Researcher: Our target is a transglycosylase SLT domain-containing protein from a Chloroflexota bacterium, possibly just one domain of it.

Target sequence: MVLAEPRLREVLRAAGWPRSELDNAVTIAFHESRWNPRAINSDDPSGGSYGLFQINGWWKYFGEDEVGERFDPVLAVRPLYNARYALRIWRKSGWKPWSTKRFI

Starting nanobody: QVQLQESGGGLVQAGGSLRLSCAVSGIAVRKNNMYWYRQAPGKQRELVAIILPDGSTYYADSAKGRFTISRDNTKNTVYLQMDNLKPEDTAVYYCNARNPLDDYWGQGTQVTVSS

This is the structural model for those sequences.
Amino acid sequence: MVLAEPRLREVLRAAGWPRSELDNAVTIAFHESRWNPRAINSDDPSGGSYGLFQINGWWKYFGEDEVGERFDPVLAVRPLYNARYALRIWRKSGWKPWSTKRFI
Amino acid sequence: QVQLQESGGGLVQAGGSLRLSCAVSGIAVRKNNMYWYRQAPGKQRELVAIILPDGSTYYADSAKGRFTISRDNTKNTVYLQMDNLKPEDTAVYYCNARNPLDDYWGQGTQVTVSS
Repeated sequence: MVLAEPRLREVLRAAGWPRSELDNAVTIAFHESRWNPRAINSDDPSGGSYGLFQINGWWKYFGEDEVGERFDPVLAVRPLYNARYALRIWRKSGWKPWSTKRFI
Repeated sequence: QVQLQESGGGLVQAGGSLRLSCAVSGIAVRKNNMYWYRQAPGKQRELVAIILPDGSTYYADSAKGRFTISRDNTKNTVYLQMDNLKPEDTAVYYCNARNPLDDYWGQGTQVTVSS
């Protein structure tokens, strides 16, 4: 079920996103998944892309090394899990992993 | 400093075989999607093969059944075995390492298949 924007903002706040980045995160999630927490692109040979922020399956293998926690694609359709994991990535690298950063 | 160095190109008769190598330093092959691309004169660069960190492989239709990508994580090297070569396989072949954070290219190696 696609989220409405107020619900998405509640999820982002609950995940711990800083207030200064909420508008950016809303915009990125729109262009990645159109706010559909169940969006999956598993046919992508680059490892698949999962959920609100279309997090790449690469993080399943190397997330522990890079951000201290392995990404679990099974949990990736849970809005809060996806938003929390995106925040871990963002704290390390900013918006660099998201080509959709061109919209913010 | 990251370097990708292709080797193993050359001139070969149609029906022959070549093995390309991509020696990598500065990053771990095992942590990256590793690609082979090729570019013939006047054409766009096209994908040939992929090997993912979990070892899964993917091939362009033009390469299926004839080409095999592999890697040796201890030598930090990726290979492309090319069998039953055709003149249309003539191109510069490029190695590429990619992850969500970084994208690195080699300088390429020339493969020329004579009829």

Where is the site?

Modeller: Numbering each chain sequentially, without an antibody scheme, it includes the target's helical residues Trp58, Trp59, Tyr61, Phe62, Glu66 and Ser93, and loop residues Asp44 to Gly47, Asn56, Lys96 and Pro97. All structures and binding effects here are computed predictions, not laboratory measurements.

Researcher: Take K31R/N33M/L101Y. In the nanobody's CDR1, Lys31 pairs with target Asp65 and Asn33 hydrogen-bonds to the target's Ser46 backbone. In CDR3, Leu101 lies against target Trp59 and Pro97.

Modeller: This mutant comes out ahead in the prediction and becomes the parent sequence. Arg31 pairs with target Glu66 instead, keeping a backbone hydrogen bond to Trp58 and contact with Phe62. Met33 trades its hydrogen bond for packing against Trp58. Tyr101 spreads across Trp59, Lys96 and Pro97 and hydrogen-bonds to Ser93. Broader packing may outweigh the lost salt bridge between nanobody Asp102 and target Lys96, though no single change can be credited.

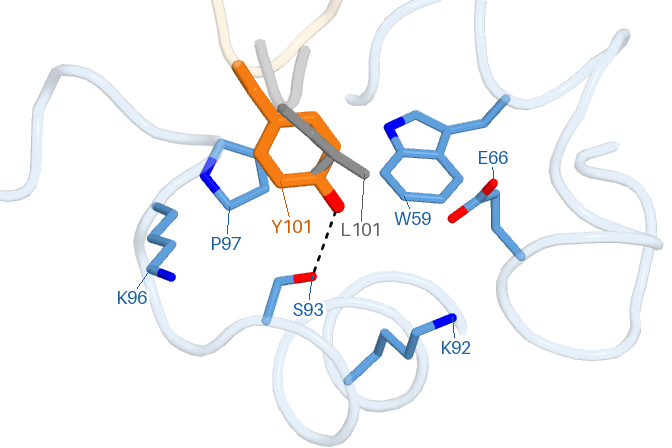
L101Y near target Trp59, Ser93, Lys96 and Pro97, with the old side chain gray, the new one orange and target residues blue. Throughout, dashed lines are the polar contacts of just the one model drawn; the text follows the consensus of the predictions, so the two can differ.

Researcher: What about P53I/P100R? Pro53, in CDR2, rests on target Tyr61 and Phe62, and Pro100, in CDR3, on Trp58 and Trp59.

Modeller: It comes out far behind in the prediction, with no reliable placement on the target. Both prolines may hold their loops in shape while presenting compact rings to aromatic side chains.

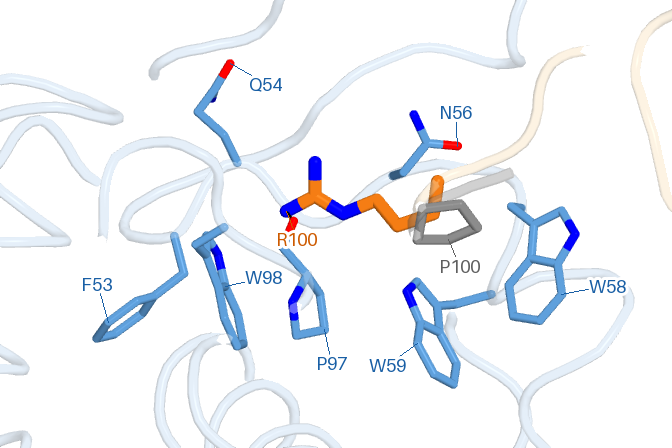
P100R near target Asn56, Trp58, Trp59 and Pro97.

Researcher: And R31W/M33N? Arg31 has its salt bridge to target Glu66, and Met33 touches Ser46 and Trp58.

Modeller: The prediction puts it behind. Trp31 lies against target Trp58 and Phe62 but cannot form a salt bridge. Asn33 regains the Ser46 backbone hydrogen bond and gives up the packing. Either loss could matter.

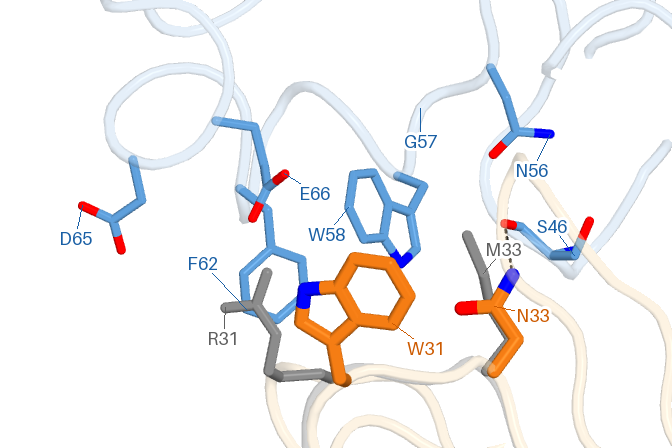
R31W/M33N near target Ser46, Trp58, Phe62 and Glu66.

Researcher: M33E/Y101R puts charges where Met33 meets target Ser46 and Trp58, and where Tyr101 covers Trp59 and Pro97.

Modeller: That mutant comes out far behind, and its predicted position is too uncertain to read contacts from. Burying charges against tryptophans is probably costly, and target Lys96 might repel Arg101.

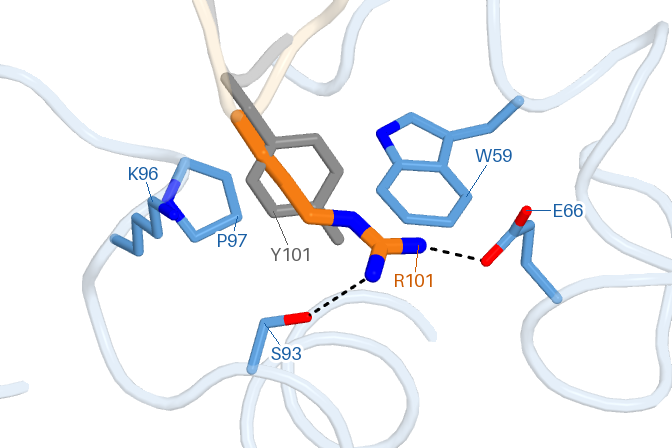
Y101R near target Trp59, Ser93, Lys96 and Pro97.

Researcher: How does Y58W/P100M fare? The nanobody's Tyr58, in CDR2, touches target Pro45, while Pro100 sits against the two tryptophans.

Modeller: Far behind in the prediction, without a dependable binding mode. Methionine is hydrophobic but lacks proline's rigidity, which may matter here. The bulkier ring at nanobody position 58 could also be responsible.

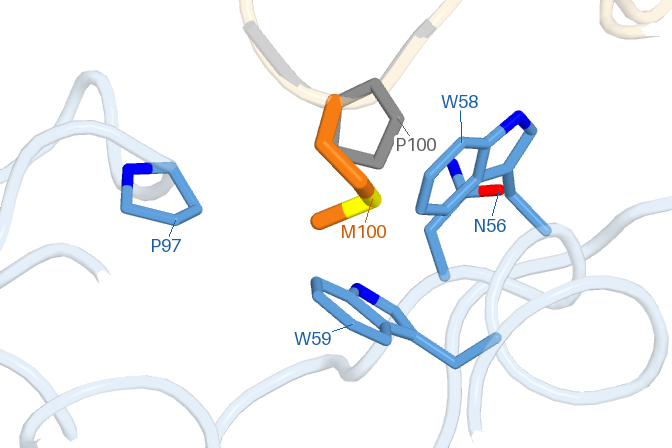
P100M near target Asn56, Trp58, Trp59 and Pro97.

Researcher: Next is L52N/P100I. Leu52, in CDR2, contacts target Ser46, and Pro100 contacts Trp58 and Trp59.

Modeller: It comes out far behind the parent sequence in the prediction. Yet Asn52 hydrogen-bonds to target Ser46 and Tyr61, and Ile100 touches Asn56 and both tryptophans, so the contacts don't explain it. All three Pro100 replacements fare badly, suggesting that loop shape matters, although each comes with another change.

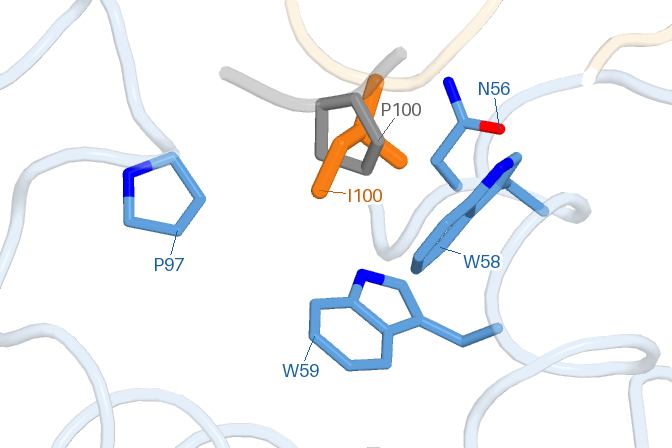
P100I near target Asn56, Trp58, Trp59 and Pro97.

Researcher: Consider A28P/P53L/Y101L. Ala28, in CDR1, has no lasting contact, Pro53 meets target Tyr61 and Phe62, and Tyr101 hydrogen-bonds to Ser93.

Modeller: This one comes out behind in the prediction. Pro28 makes no steady contact either, and Leu53 adds target Trp58. Leu101 touches Trp58, Trp59 and Glu66 and bonds to Lys96 through backbone, but loses Ser93 and Pro97. Nanobody Met33 also leaves Trp58. Tyrosine's reach and hydroxyl may be missed.

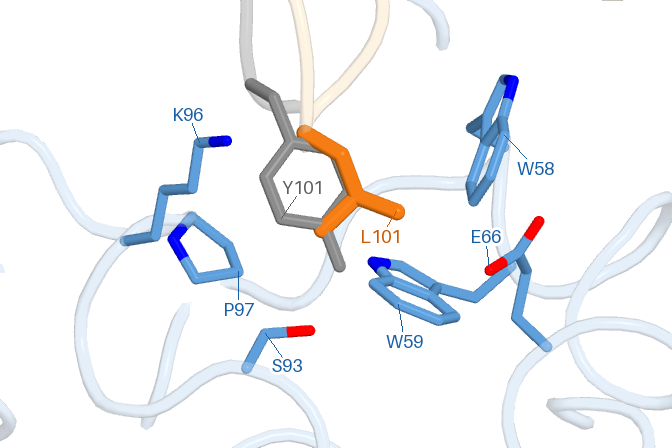
Y101L near target Trp58, Trp59, Ser93 and Pro97.

Researcher: R31H/P53F alters two residues touching target Phe62. Arg31 also pairs with Glu66, and Pro53 also touches Tyr61.

Modeller: In the prediction it falls far behind, with no trustworthy arrangement of the complex. Histidine is shorter than arginine and mostly neutral, so it probably cannot sustain the salt bridge. Phenylalanine may crowd the target's rings.

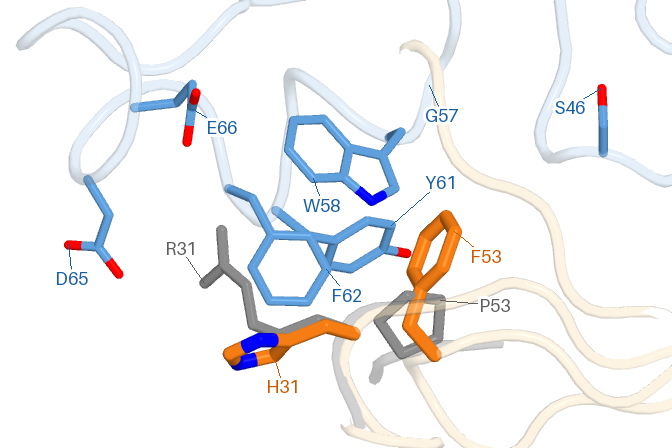
R31H/P53F near target Trp58, Tyr61, Phe62 and Glu66.

Researcher: What of R31K/I50F/Y58S? Arg31 reaches target Glu66, while CDR2's Ile50 and Tyr58 both lean on Pro45.

Modeller: The mutant comes out behind in the prediction. Lys31 keeps target Trp58 and Phe62 but lacks the salt bridge here. Phe50 still touches Pro45, whereas Ser58 has no steady partner. Losing the charge pair or the ring against Pro45 could account for it.

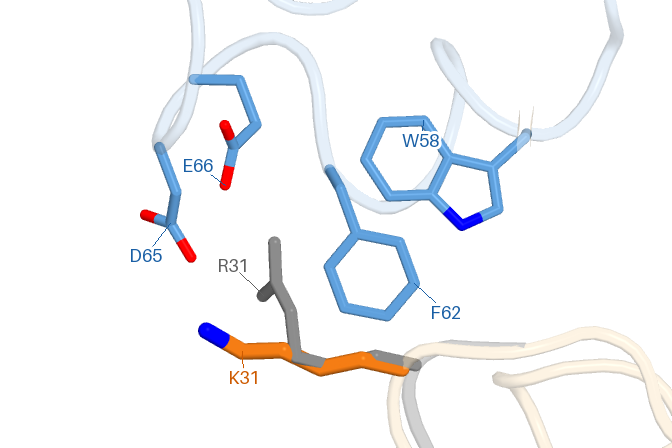
R31K near target Trp58, Phe62, Asp65 and Glu66.

Researcher: Then M33Y/D102N. Met33 touches target Ser46 and Trp58, and Asp102, in CDR3, has no steady contact in this parent sequence.

Modeller: The prediction has it coming out ahead, so both changes carry forward. Tyr33 packs against target Ser46, Trp58 and Tyr61, and hydrogen-bonds to the backbone of Ser46 and Trp58. It seems to combine methionine's packing with asparagine's polar bonding. Asn102 has no steady contact, though removing the charge could contribute.

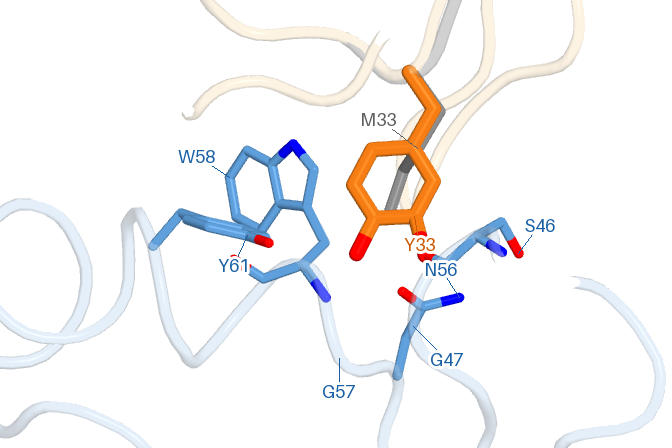
M33Y near target Ser46, Gly57, Trp58 and Tyr61.

Researcher: And I50L/L52R? Ile50 rests on target Pro45, and Leu52 on Ser46.

Modeller: It comes out ahead in the prediction and is the new parent sequence. Leu50 covers both target residues, Arg52 hydrogen-bonds to their backbone, and the nanobody's framework Leu47 now touches Pro45. Arginine's long, hydrogen-donating side chain plausibly suits exposed loop carbonyls, but the two changes cannot be separated.

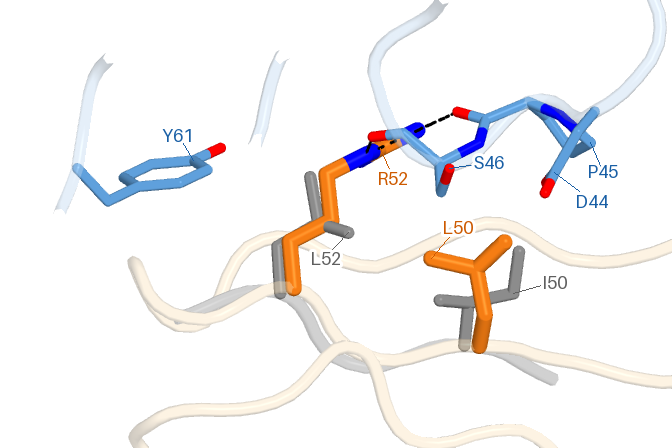
I50L/L52R near target Asp44, Pro45, Ser46 and Tyr61.

Researcher: How about R31K/Y101G? Arg31 pairs with target Glu66, and Tyr101 spans Trp59, Ser93, Lys96 and Pro97.

Modeller: That leaves the mutant behind in the prediction. Lys31 retains all of arginine's contacts this time, while Gly101 only grazes target Lys96 and Pro97. Nanobody Tyr35 and Arg52 also lose hydrogen bonds to Ser46. The missing ring is the likelier cause.

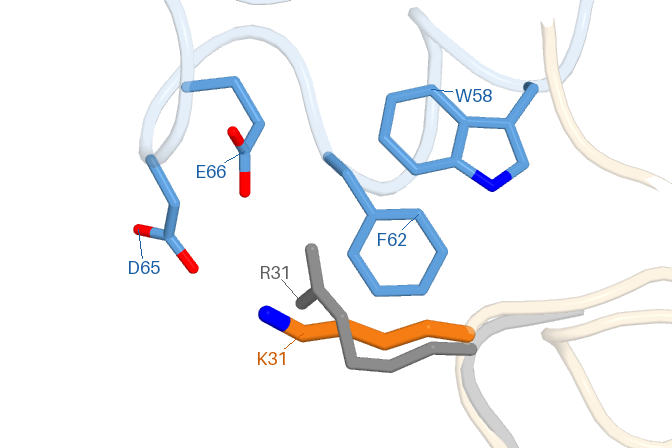
R31K near target Trp58, Phe62, Asp65 and Glu66.

Researcher: Now Y33M/N99T. Tyr33 touches target Ser46, Trp58 and Tyr61 and bonds to the Trp58 backbone. Asn99, in CDR3, also lies against Trp58.

Modeller: It comes out behind in the prediction. Met33 keeps the packing and adds target Phe62, but cannot make that hydrogen bond. Thr99 merely brushes Trp58 and Phe62. Although other contacts appear, nanobody Arg31 loses Trp58, Phe62 and Glu66, suggesting that CDR1 sits differently.

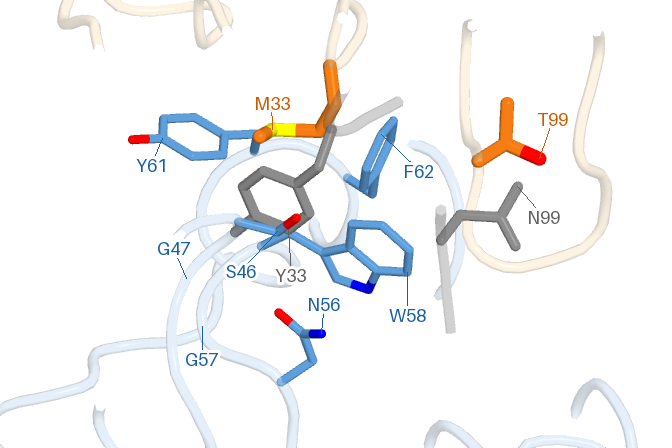
Y33M/N99T near target Ser46, Trp58, Tyr61 and Phe62.

Researcher: What about V29L/Y33M? Val29, in CDR1, has no steady target contact, and Tyr33 has its bond to the target's Trp58 backbone.

Modeller: The prediction places it far behind. Leu29 has no steady partner either, and Met33 touches target Ser46, Trp58 and Phe62 without the hydrogen bond. Nanobody Arg31 again leaves Trp58 and Phe62, now with a salt bridge to Asp65. Tyr33 may help position its loop, and the larger Leu29 may disturb it further.

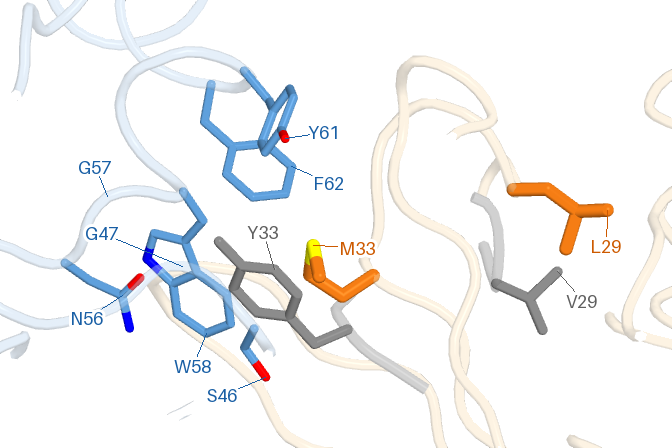
V29L/Y33M near target Ser46, Trp58, Tyr61 and Phe62.

Researcher: In A28I/N99T, Ala28 starts without a lasting contact, and Asn99 starts against target Trp58.

Modeller: This mutant comes out far behind in the prediction. Neither new residue holds a steady contact. Nanobody Arg31 and Tyr33 lose their hydrogen bonds to target Trp58, and Tyr35 its bond to Ser46, although Tyr33 and Asp54 gain bonds to Ser46 and Tyr61, respectively. Branching next to the backbone may unsettle either loop.

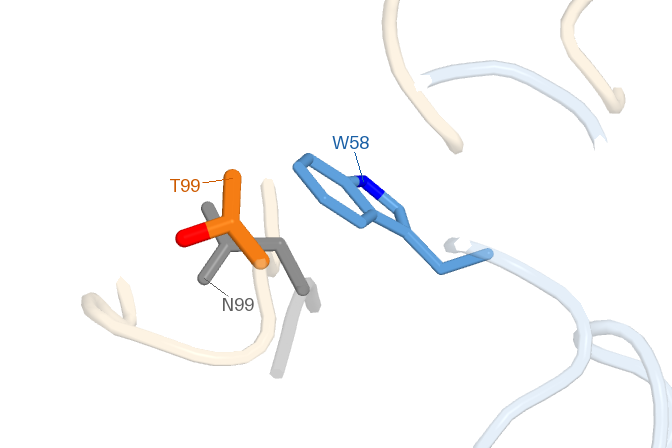
N99T beside target Trp58.

Researcher: Y35L/Y58T/Y101N replaces three nanobody tyrosines. CDR1's Tyr35 hydrogen-bonds to target Asp44 and Ser46, Tyr58 touches Pro45, and Tyr101 covers Trp59 and Pro97.

Modeller: Far behind is where it comes out, and the prediction settles on no convincing placement. The smaller side chains probably sacrifice packing at both ends of the site, along with the tyrosines' hydrogen bonds.

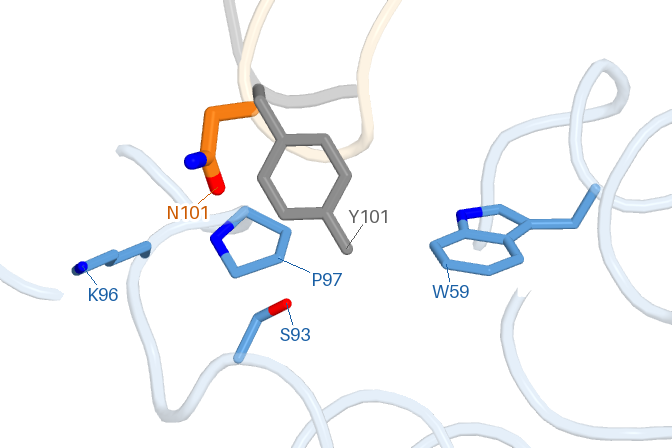
Y101N near target Trp59, Ser93, Lys96 and Pro97.

Researcher: And R31K/Y35F/N99L? Arg31 pairs with target Glu66, Tyr35 bonds to Asp44 and Ser46, and Asn99 touches Trp58.

Modeller: It also comes out far behind in the prediction, with its position unresolved. Lysine can keep arginine's contacts, so the other changes are more suspect. Phe35 lacks the hydrogen-bonding hydroxyl, and Leu99 may fit its loop poorly.

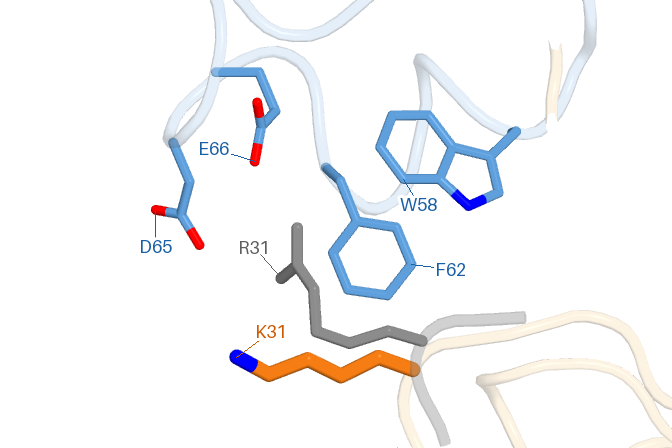
R31K, with the mutant laid onto the parent sequence's pose, near target Trp58, Phe62, Asp65 and Glu66.

Researcher: What happens with Y33E/Y101I? Tyr33 lies against target Ser46, Trp58 and Tyr61, and Tyr101 against Trp59, Ser93, Lys96 and Pro97.

Modeller: The mutant comes out far behind in the prediction. Glu33 keeps only target Ser46 and sits close to Asp44, where like charges probably repel. Ile101 touches Trp58, Trp59 and Lys96 but loses Ser93 and Pro97. New polar contacts from nanobody Arg31 and Asn102 apparently don't compensate.

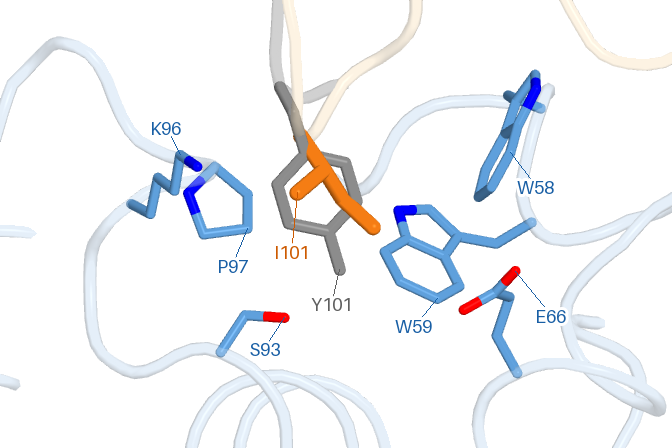
Y101I near target Trp58, Trp59, Lys96 and Pro97.

Researcher: Which design is best overall?

Modeller: The one carrying K31R/N33Y/I50L/L52R/L101Y/D102N. It comes out far ahead of the start in the prediction, with a confidently modelled interface.

Final sequence: QVQLQESGGGLVQAGGSLRLSCAVSGIAVRRNYMYWYRQAPGKQRELVALIRPDGSTYYADSAKGRFTISRDNTKNTVYLQMDNLKPEDTAVYYCNARNPYNDYWGQGTQVTVSS

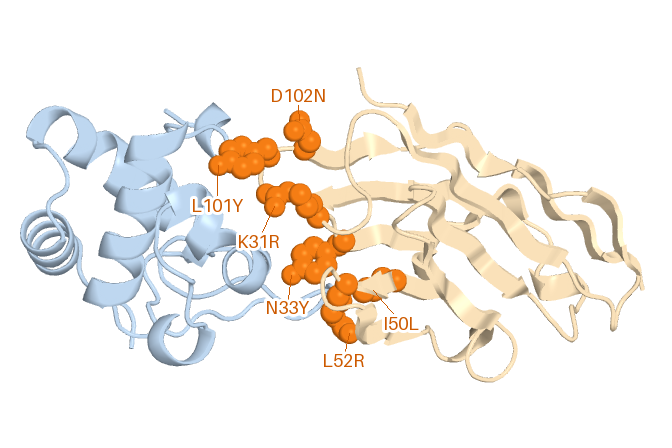
The whole final complex, with the target pale blue, the nanobody pale orange and side chains that differ from the start as orange spheres.

Researcher: So what does this target want from a binder?

Modeller: The predictions favor rings against its aromatic helix: nanobody Tyr33 on Trp58 and Tyr61, Pro53 on Tyr61 and Phe62, and Pro100 on Trp58 and Trp59, with Asn99 alongside. Tyr101 extends that packing to Pro97 and hydrogen-bonds to Ser93. A positive side chain at position 31, arginine in the best design, complements target Glu66.

At the target's Asp44 to Ser46 loop, they favor hydrogen-bond donors at nanobody positions 35 and 52, a salt bridge from Arg98 to Asp44, and Leu47, Leu50 and Tyr58 around Pro45.

They argue against replacing either interface proline, shrinking the tyrosines, putting an acid at position 33, or swapping Asn99 for threonine or leucine. Every mutant combines changes, so these preferences for individual positions remain inferences.